Biochemist: The target is a bacterial HIT domain-containing protein: MDESQRLAGFRAKFRVDELLVAKTPAWSWSVRPAQATLGCGVLSLNRHAAQFSEVTAAEMADLSGLLGKLERAVQSAFGYDRINYLMLMMVDHQVHFHVIPRYAASRQFAGLEWVDPGWPAFPALTEQQHDRRTDVLALIHQELQAACTD

The starting nanobody, numbered sequentially like the target, is: QVQLVESGGGSVQAGGSLRLSCAASGSTSSLRRMGWFRQAPGKEREGVAALDSEYGYTYYADSVKGRFTVSLDNAKNTVYLQMNSLKPEDTALYYCAARVVFITREERLGGARYWGQGTQVTVSA

Predicted structure:
Amino acid sequence: MDESQRLAGFRAKFRVDELLVAKTPAWSWSVRPAQATLGCGVLSLNRHAAQFSEVTAAEMADLSGLLGKLERAVQSAFGYDRINYLMLMMVDHQVHFHVIPRYAASRQFAGLEWVDPGWPAFPALTEQQHDRRTDVLALIHQELQAACTD
Amino acid sequence: QVQLVESGGGSVQAGGSLRLSCAASGSTSSLRRMGWFRQAPGKEREGVAALDSEYGYTYYADSVKGRFTVSLDNAKNTVYLQMNSLKPEDTALYYCAARVVFITREERLGGARYWGQGTQVTVSA
Repeated sequence: MDESQRLAGFRAKFRVDELLVAKTPAWSWSVRPAQATLGCGVLSLNRHAAQFSEVTAAEMADLSGLLGKLERAVQSAFGYDRINYLMLMMVDHQVHFHVIPRYAASRQFAGLEWVDPGWPAFPALTEQQHDRRTDVLALIHQELQAACTD
Repeated sequence: QVQLVESGGGSVQAGGSLRLSCAASGSTSSLRRMGWFRQAPGKEREGVAALDSEYGYTYYADSVKGRFTVSLDNAKNTVYLQMNSLKPEDTALYYCAARVVFITREERLGGARYWGQGTQVTVSA
């Protein structure tokens, strides 16, 4: 089945289950494997859909609640100045947003300095900060999970 | 389930010393990036000192450098603020905090996930 395989391929590529921070019946919020800025995430629909217009009213209502949780958690964890949501789907034809926290000044986290190289312009979505630190995704994941426990 | 309890506040004359303590209870997350903020009357809460003991990073506000020292006793889950050469402008409500956000280059703290109730420090001329 093309649809089942596309969804499974998307979830494997973005490691959605491994990096999951929070899930609703309709949406998953997971840590983005490539950290363009500190705390980058992926918001993805739990069923296959290739176009944003396919999302139902109930699924959008579900997203609204998750966005509140996401924004509070990322703010508590990393203190972003702005947050960007990008639905591009140029390669991965599955409804998802790249979630990109934005920073006017650098942050210190996990012994590393994190910058926003695109501030205040468009996010530098292709950047991967500190990809040589193999433990950093786990530390970001743990920080966001802890921020959600309230 | 995370609680931070400050103690050691009080009144002292300028030039004196106080040592604040903050006992942490709850998850191990209460030990990460611990520090102190303060809020003087009519002013916004500001970061005073904090440490990330796992990575050896410390922060001190310029106004307290050389006078205040933050430290951690891992065995007791307790963070301390040693305040020497106190000045009237150090008068404030002092808050213990955990999971503090470090903002480098601007050299300040951006907030924290967990907070204590605060302990008053009053420094008279």

Structural biologist: Every structure and outcome here comes from a computed prediction of the interface, not from measurement.

Biochemist: The binder's R33 rests against target F109 and forms a salt bridge with E143, while its Y55 lies on target A110 and G111. What's the predicted effect of R33Y/Y55F on binding?

Structural biologist: Negative, and strongly so. The nanobody can't be placed reliably, so there are no new contacts to read. Losing the charge opposite E143 may matter, but this design doesn't separate the edits.

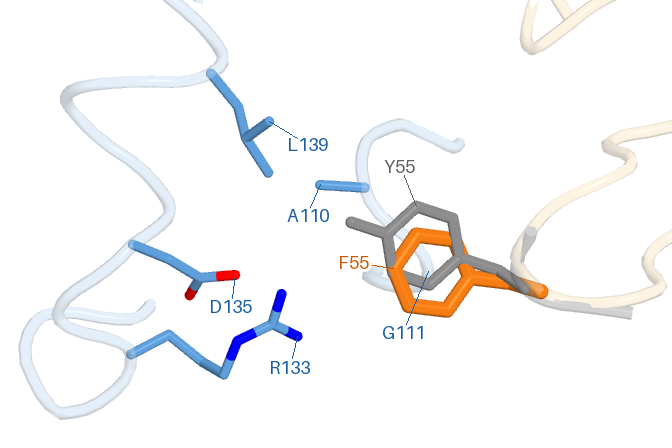
Y55F near target A110, G111 and L139, with the old side chain gray, the new one orange and target residues blue. Each close-up shows one of several predicted models, with close polar atoms joined by dashes; the text counts only contacts that most of the models share.

Biochemist: Binder V101, in CDR3, sits against target F78. What would you expect V101F to do to binding strength?

Structural biologist: Probably weaken it greatly. No dependable binding arrangement emerges. My inference is that a rigid aromatic ring is too large for the space beside F78.

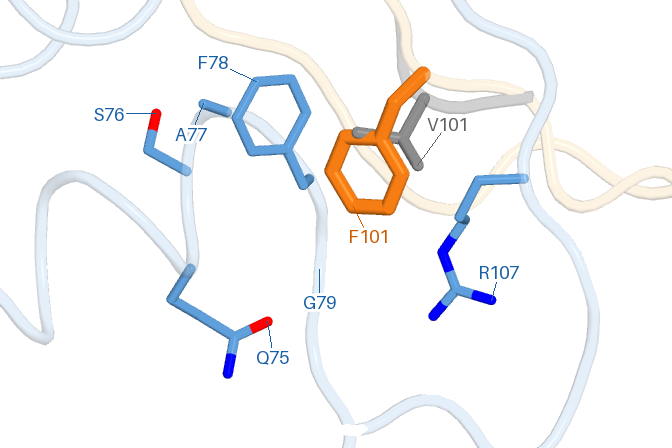
V101F with target A77, F78 and R107.

Biochemist: In CDR2, Y57 leans on target Q108. Would Y57R make a stronger or a weaker candidate?

Structural biologist: Much weaker, the prediction suggests, with the binder's position left uncertain. The flat ring may give Q108 a packing surface that a flexible, charged arginine cannot.

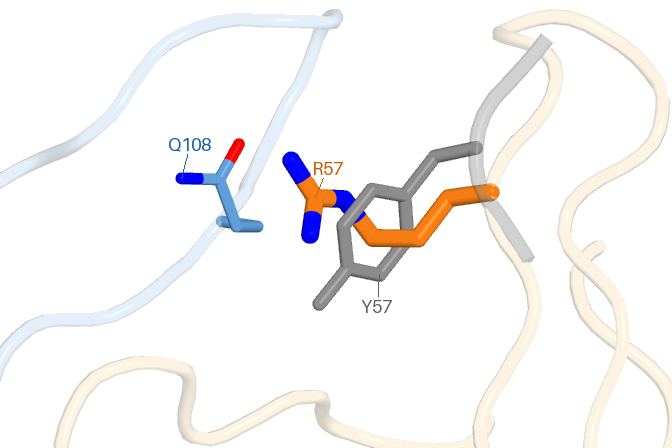
Y57R beside target Q108.

Biochemist: Back to binder R33, which touches target F109 and pairs with E143. Is binding worse or better with R33I alone?

Structural biologist: Far worse, as modelled, and no trustworthy complex forms. Isoleucine has neither arginine's reach nor its charge. Tyrosine is uncharged too, so both replacements fit a need for the salt bridge.

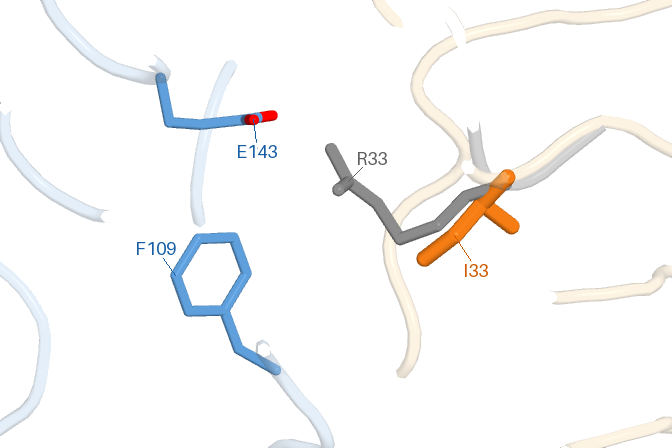
R33I overlaid on the earlier design's pose, with target F109 and E143.

Biochemist: Binder T104 pairs backbone to backbone with target S106, makes a further hydrogen bond to it and touches Q108. Binder Y55 covers target A110 and G111. What's the predicted effect of Y55T/T104I?

Structural biologist: Sharply negative. The placement is too doubtful to show contacts. The design gives up a broad ring at 55 and a hydroxyl at 104, and either loss could be responsible.

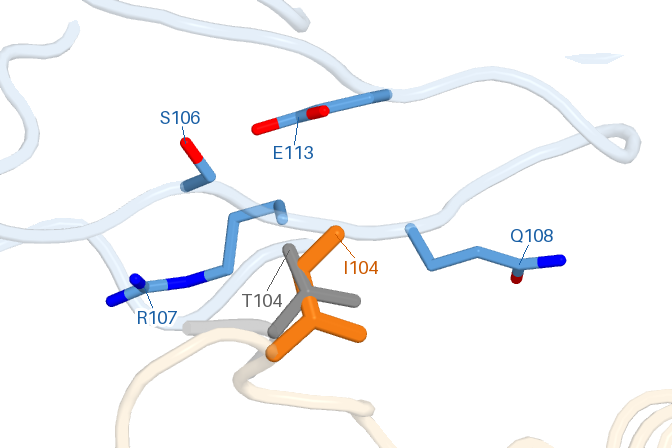
T104I among target S106, R107, Q108 and E113.

Biochemist: Binder F102 lies against target Q108, and their backbones hydrogen-bond. What, if anything, should F102R do to binding?

Structural biologist: I'd expect it to weaken severely. The prediction settles on no clear complex. Arginine could make the same backbone bond, so the ring itself probably matters, perhaps by holding the loop in shape.

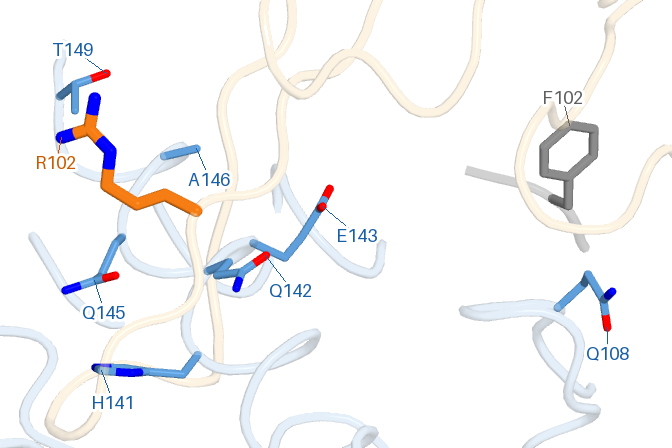
F102R overlaid on the earlier design's pose, with target Q108, Q142, E143 and A146.

Biochemist: Binder R32 only grazes target L139 and Q142, and binder I103 rests on target R107. Would R32H/I103R be a stronger or weaker candidate?

Structural biologist: Far weaker, by prediction, with no reliable docking. Arginine at 103 might be repelled by R107, though I can't exclude a cost from R32H. The starting nanobody remains the best design so far.

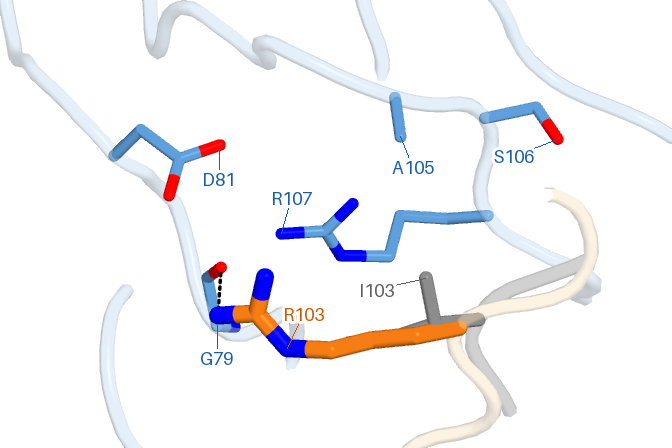
I103R near target D81, S106 and R107.

Biochemist: Binder R105 just brushes target S106 and E113. Is binding worse or better with R105G?

Structural biologist: Better, as computed, so this becomes the best design so far. G105 hydrogen-bonds to S106 through its main chain, including a backbone-to-backbone link. Glycine allows backbone angles that other residues find costly, which probably lets the loop settle closer.

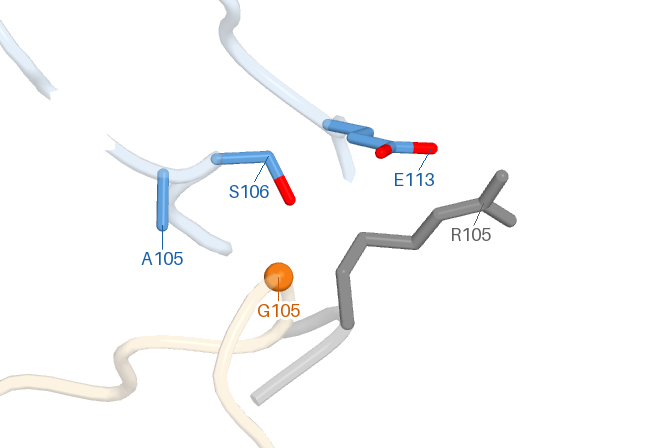
R105G with target A105, S106 and E113.

Biochemist: With G105 in place, binder Y55 still meets target A110 and G111, and binder I103 meets target R107. What's the predicted effect of Y55F/I103Y?

Structural biologist: Negative, so neither edit stays. F55 keeps the same neighbours, and Y103 adds a hydrogen bond to R107 while still lying against it. However, binder T104 and G105 each lose a bond to the backbone of target S106. The larger ring at 103 may nudge the loop out of alignment.

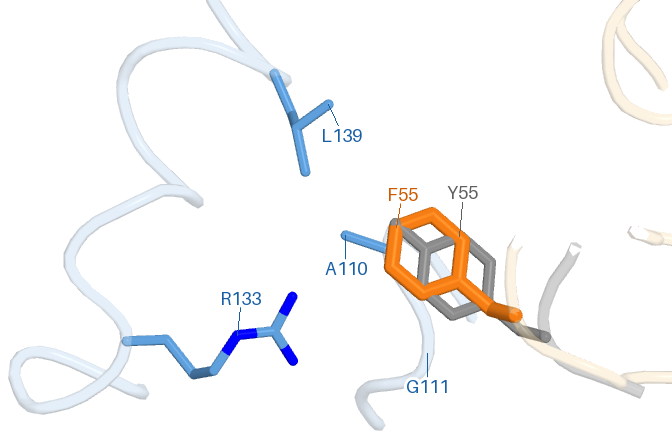
Y55F alongside target A110, G111, R133 and L139.

Biochemist: Binder T58 has no consistent contact with the target, while G105 pairs with the backbone of target S106. What would you expect from T58I/G105R?

Structural biologist: Probably weaker binding, according to the prediction. I58 finds no lasting partner. R105 forms a salt bridge with target E113 and still bonds to S106, but the backbone pairing goes, as does a bond from binder T104 to that backbone. Together with R105G, this suggests that the loop's fit matters more than the added charge pair.

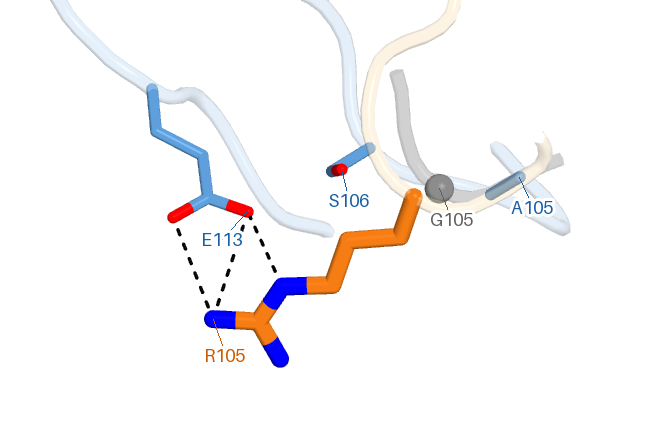
G105R near target A105, S106 and E113.

Biochemist: Take binder I103, against target R107, and binder G105, bonded to target S106. Would I103Q/G105W be a stronger or weaker candidate?

Structural biologist: Much weaker, it seems from the prediction, which gives no credible placement. Tryptophan may disrupt the shape glycine permits, and polar glutamine may suit the hydrocarbon stem of R107 less well than isoleucine does.

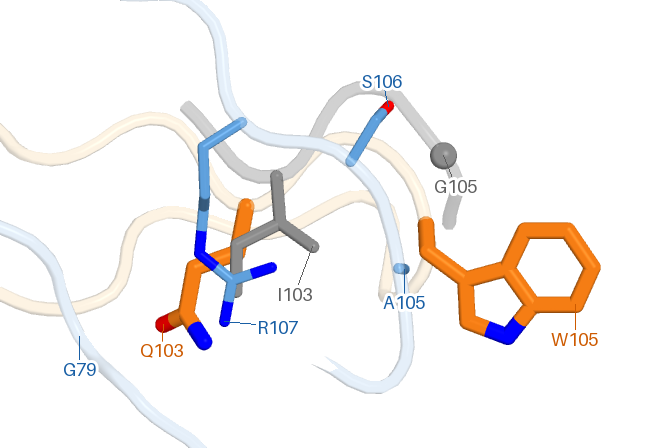
I103Q/G105W with target G79, A105, S106 and R107.

Biochemist: In CDR1, S29 makes no regular target contact, and binder V101 touches target F78. Is binding worse or better with S29L/V101I?

Structural biologist: Predicted to be better, and both edits join R105G in the best design so far. L29 reaches target A146, I101 touches target A77 as well as F78, and binder R113 gains a hydrogen bond to target S76. Extra hydrophobic packing is the likely reason, though either edit could supply the benefit. Isoleucine extends valine by just a carbon, so it may fit where phenylalanine seems too bulky.

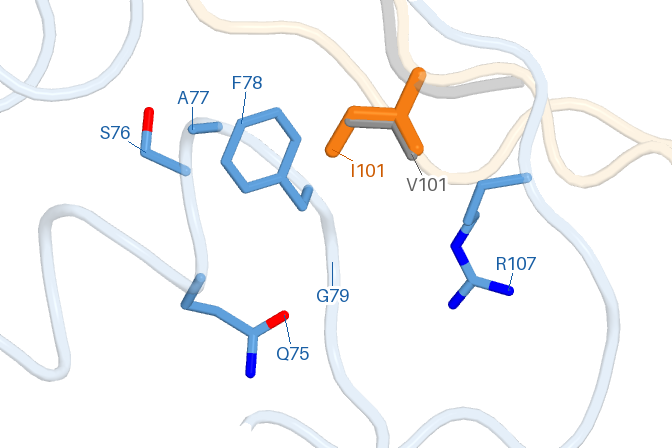
V101I beside target S76, A77 and F78.

Biochemist: Binder R99 forms a salt bridge with target E143 and hydrogen-bonds to its backbone. What's the predicted effect of R99F?

Structural biologist: Heavily negative. The binder no longer has a well-defined position. Phenylalanine's side chain offers neither a charge nor a hydrogen-bond donor, so the edit presumably removes an anchor on that helix.

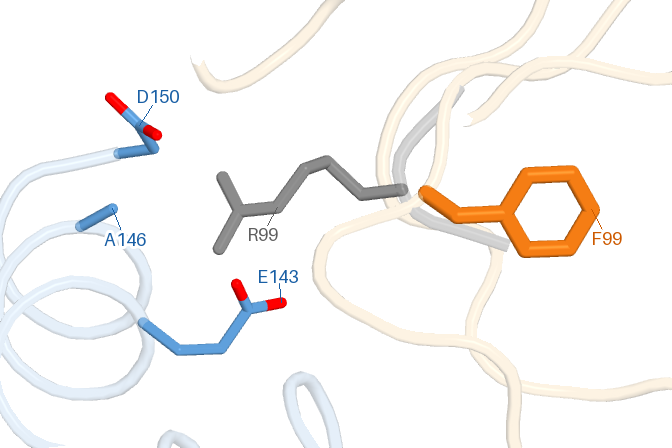
R99F overlaid on the earlier design's pose, with target E143, A146 and D150.

Biochemist: Binder I101 contacts target A77 and F78, and binder T104 bonds to target S106 and touches Q108. What would you expect I101V/T104I to do to binding?

Structural biologist: Probably weaken it, as modelled. V101 loses A77. I104 keeps the backbone pairing and presses against target S106, R107, Q108 and E113, but loses the other hydrogen bonds to S106. Binder L29 also leaves target A146, and binder R113 releases target S76. Nonpolar contact may be a poor substitute for the hydroxyl, though the shorter side chain at 101 could contribute.

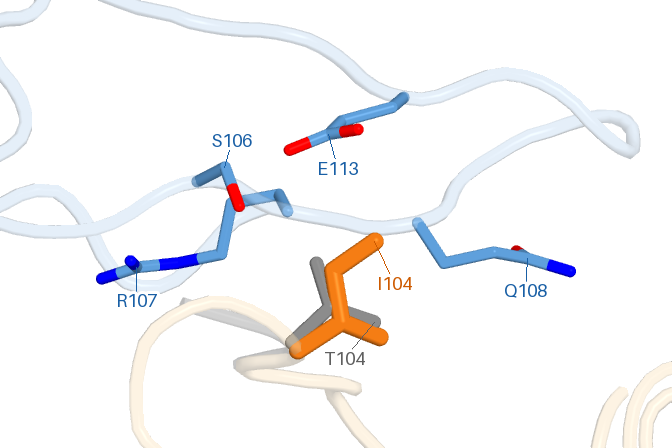
T104I with target S106, R107, Q108 and E113.

Biochemist: Binder G105 holds target S106 through its backbone. Would G105H alone make a stronger or weaker candidate?

Structural biologist: Weaker, the prediction indicates, so glycine stays. H105 hydrogen-bonds to target S106 and E113, but the backbone pairing disappears. Binder T104 also loses a bond to the S106 backbone, and binder R113 its bond to target S76. As with arginine, new side-chain contacts apparently don't repay the disturbed main chain.

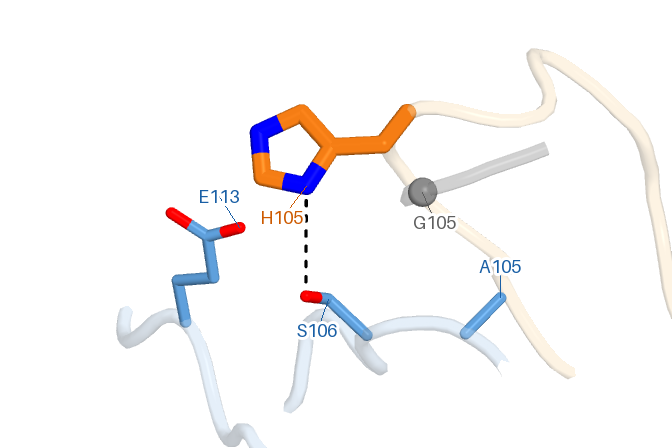
G105H beside target A105, S106 and E113.

Biochemist: Binder Y55 lies over target A110 and G111, and binder T104 bonds to target S106 while touching Q108. Is binding worse or better with Y55F/T104S?

Structural biologist: Better, by prediction, and both edits are kept. F55 adds contact with target L139. S104 retains the bonds to S106 and gains others to target E113 and the Q108 backbone. Elsewhere, binder F102 regains its packing against Q108, while binder R113 loses target A147. Serine may aim its hydroxyl more freely than threonine, and phenylalanine may suit the nonpolar L139. Y55F also appears in designs that fare worse, but never alone, so its own effect is unresolved.

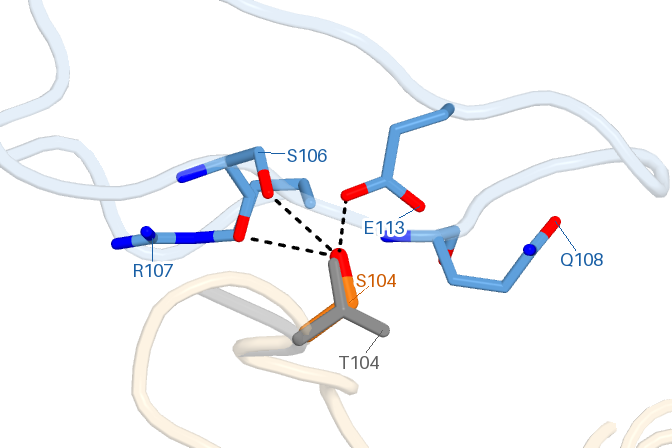
T104S among target S106, R107, Q108 and E113.

Biochemist: Which design is best overall?

Structural biologist: The one carrying S29L/Y55F/V101I/T104S/R105G, which has a confidently modelled interface and is predicted to bind far better than the start: QVQLVESGGGSVQAGGSLRLSCAASGSTLSLRRMGWFRQAPGKEREGVAALDSEFGYTYYADSVKGRFTVSLDNAKNTVYLQMNSLKPEDTALYYCAARVIFISGEERLGGARYWGQGTQVTVSA

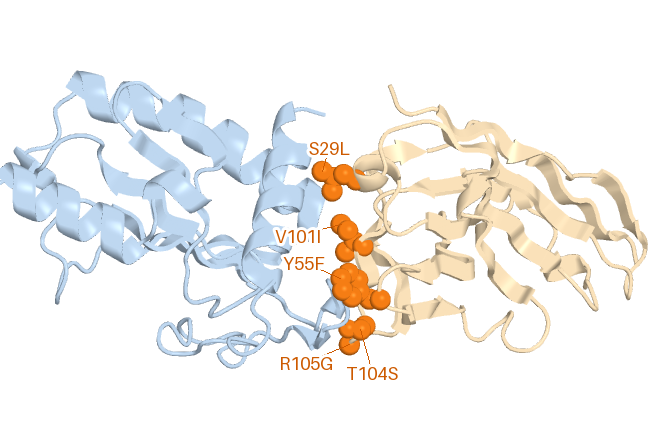
The whole final complex, with the target pale blue, the binder pale orange and side chains that differ from the start as orange spheres.

Biochemist: So what does this target want from a binder?

Structural biologist: The predictions favor a CDR3 whose backbone pairs with target S106 and Q108. That goes with a ring at binder 102, isoleucine at 103, a small hydroxyl-bearing residue at 104 and glycine at 105. They also favor arginines at binder 33 and 99, facing target E143, and tyrosine at binder 57, against Q108. Binder R113 and Y114 engage target D150, though no edit tests them.

Moderate hydrophobic contacts accompany the better designs, although each arrives paired with another edit: binder L29 on target Q142 and A146, binder F55 on target A110, G111 and L139, and binder I101 on target A77 and F78.

The predictions argue against removing the charges at binder 33 or 99, replacing the rings at 57 or 102 with arginine, putting a bulky ring at 101, or trading the backbone fit at 105 for side-chain contacts.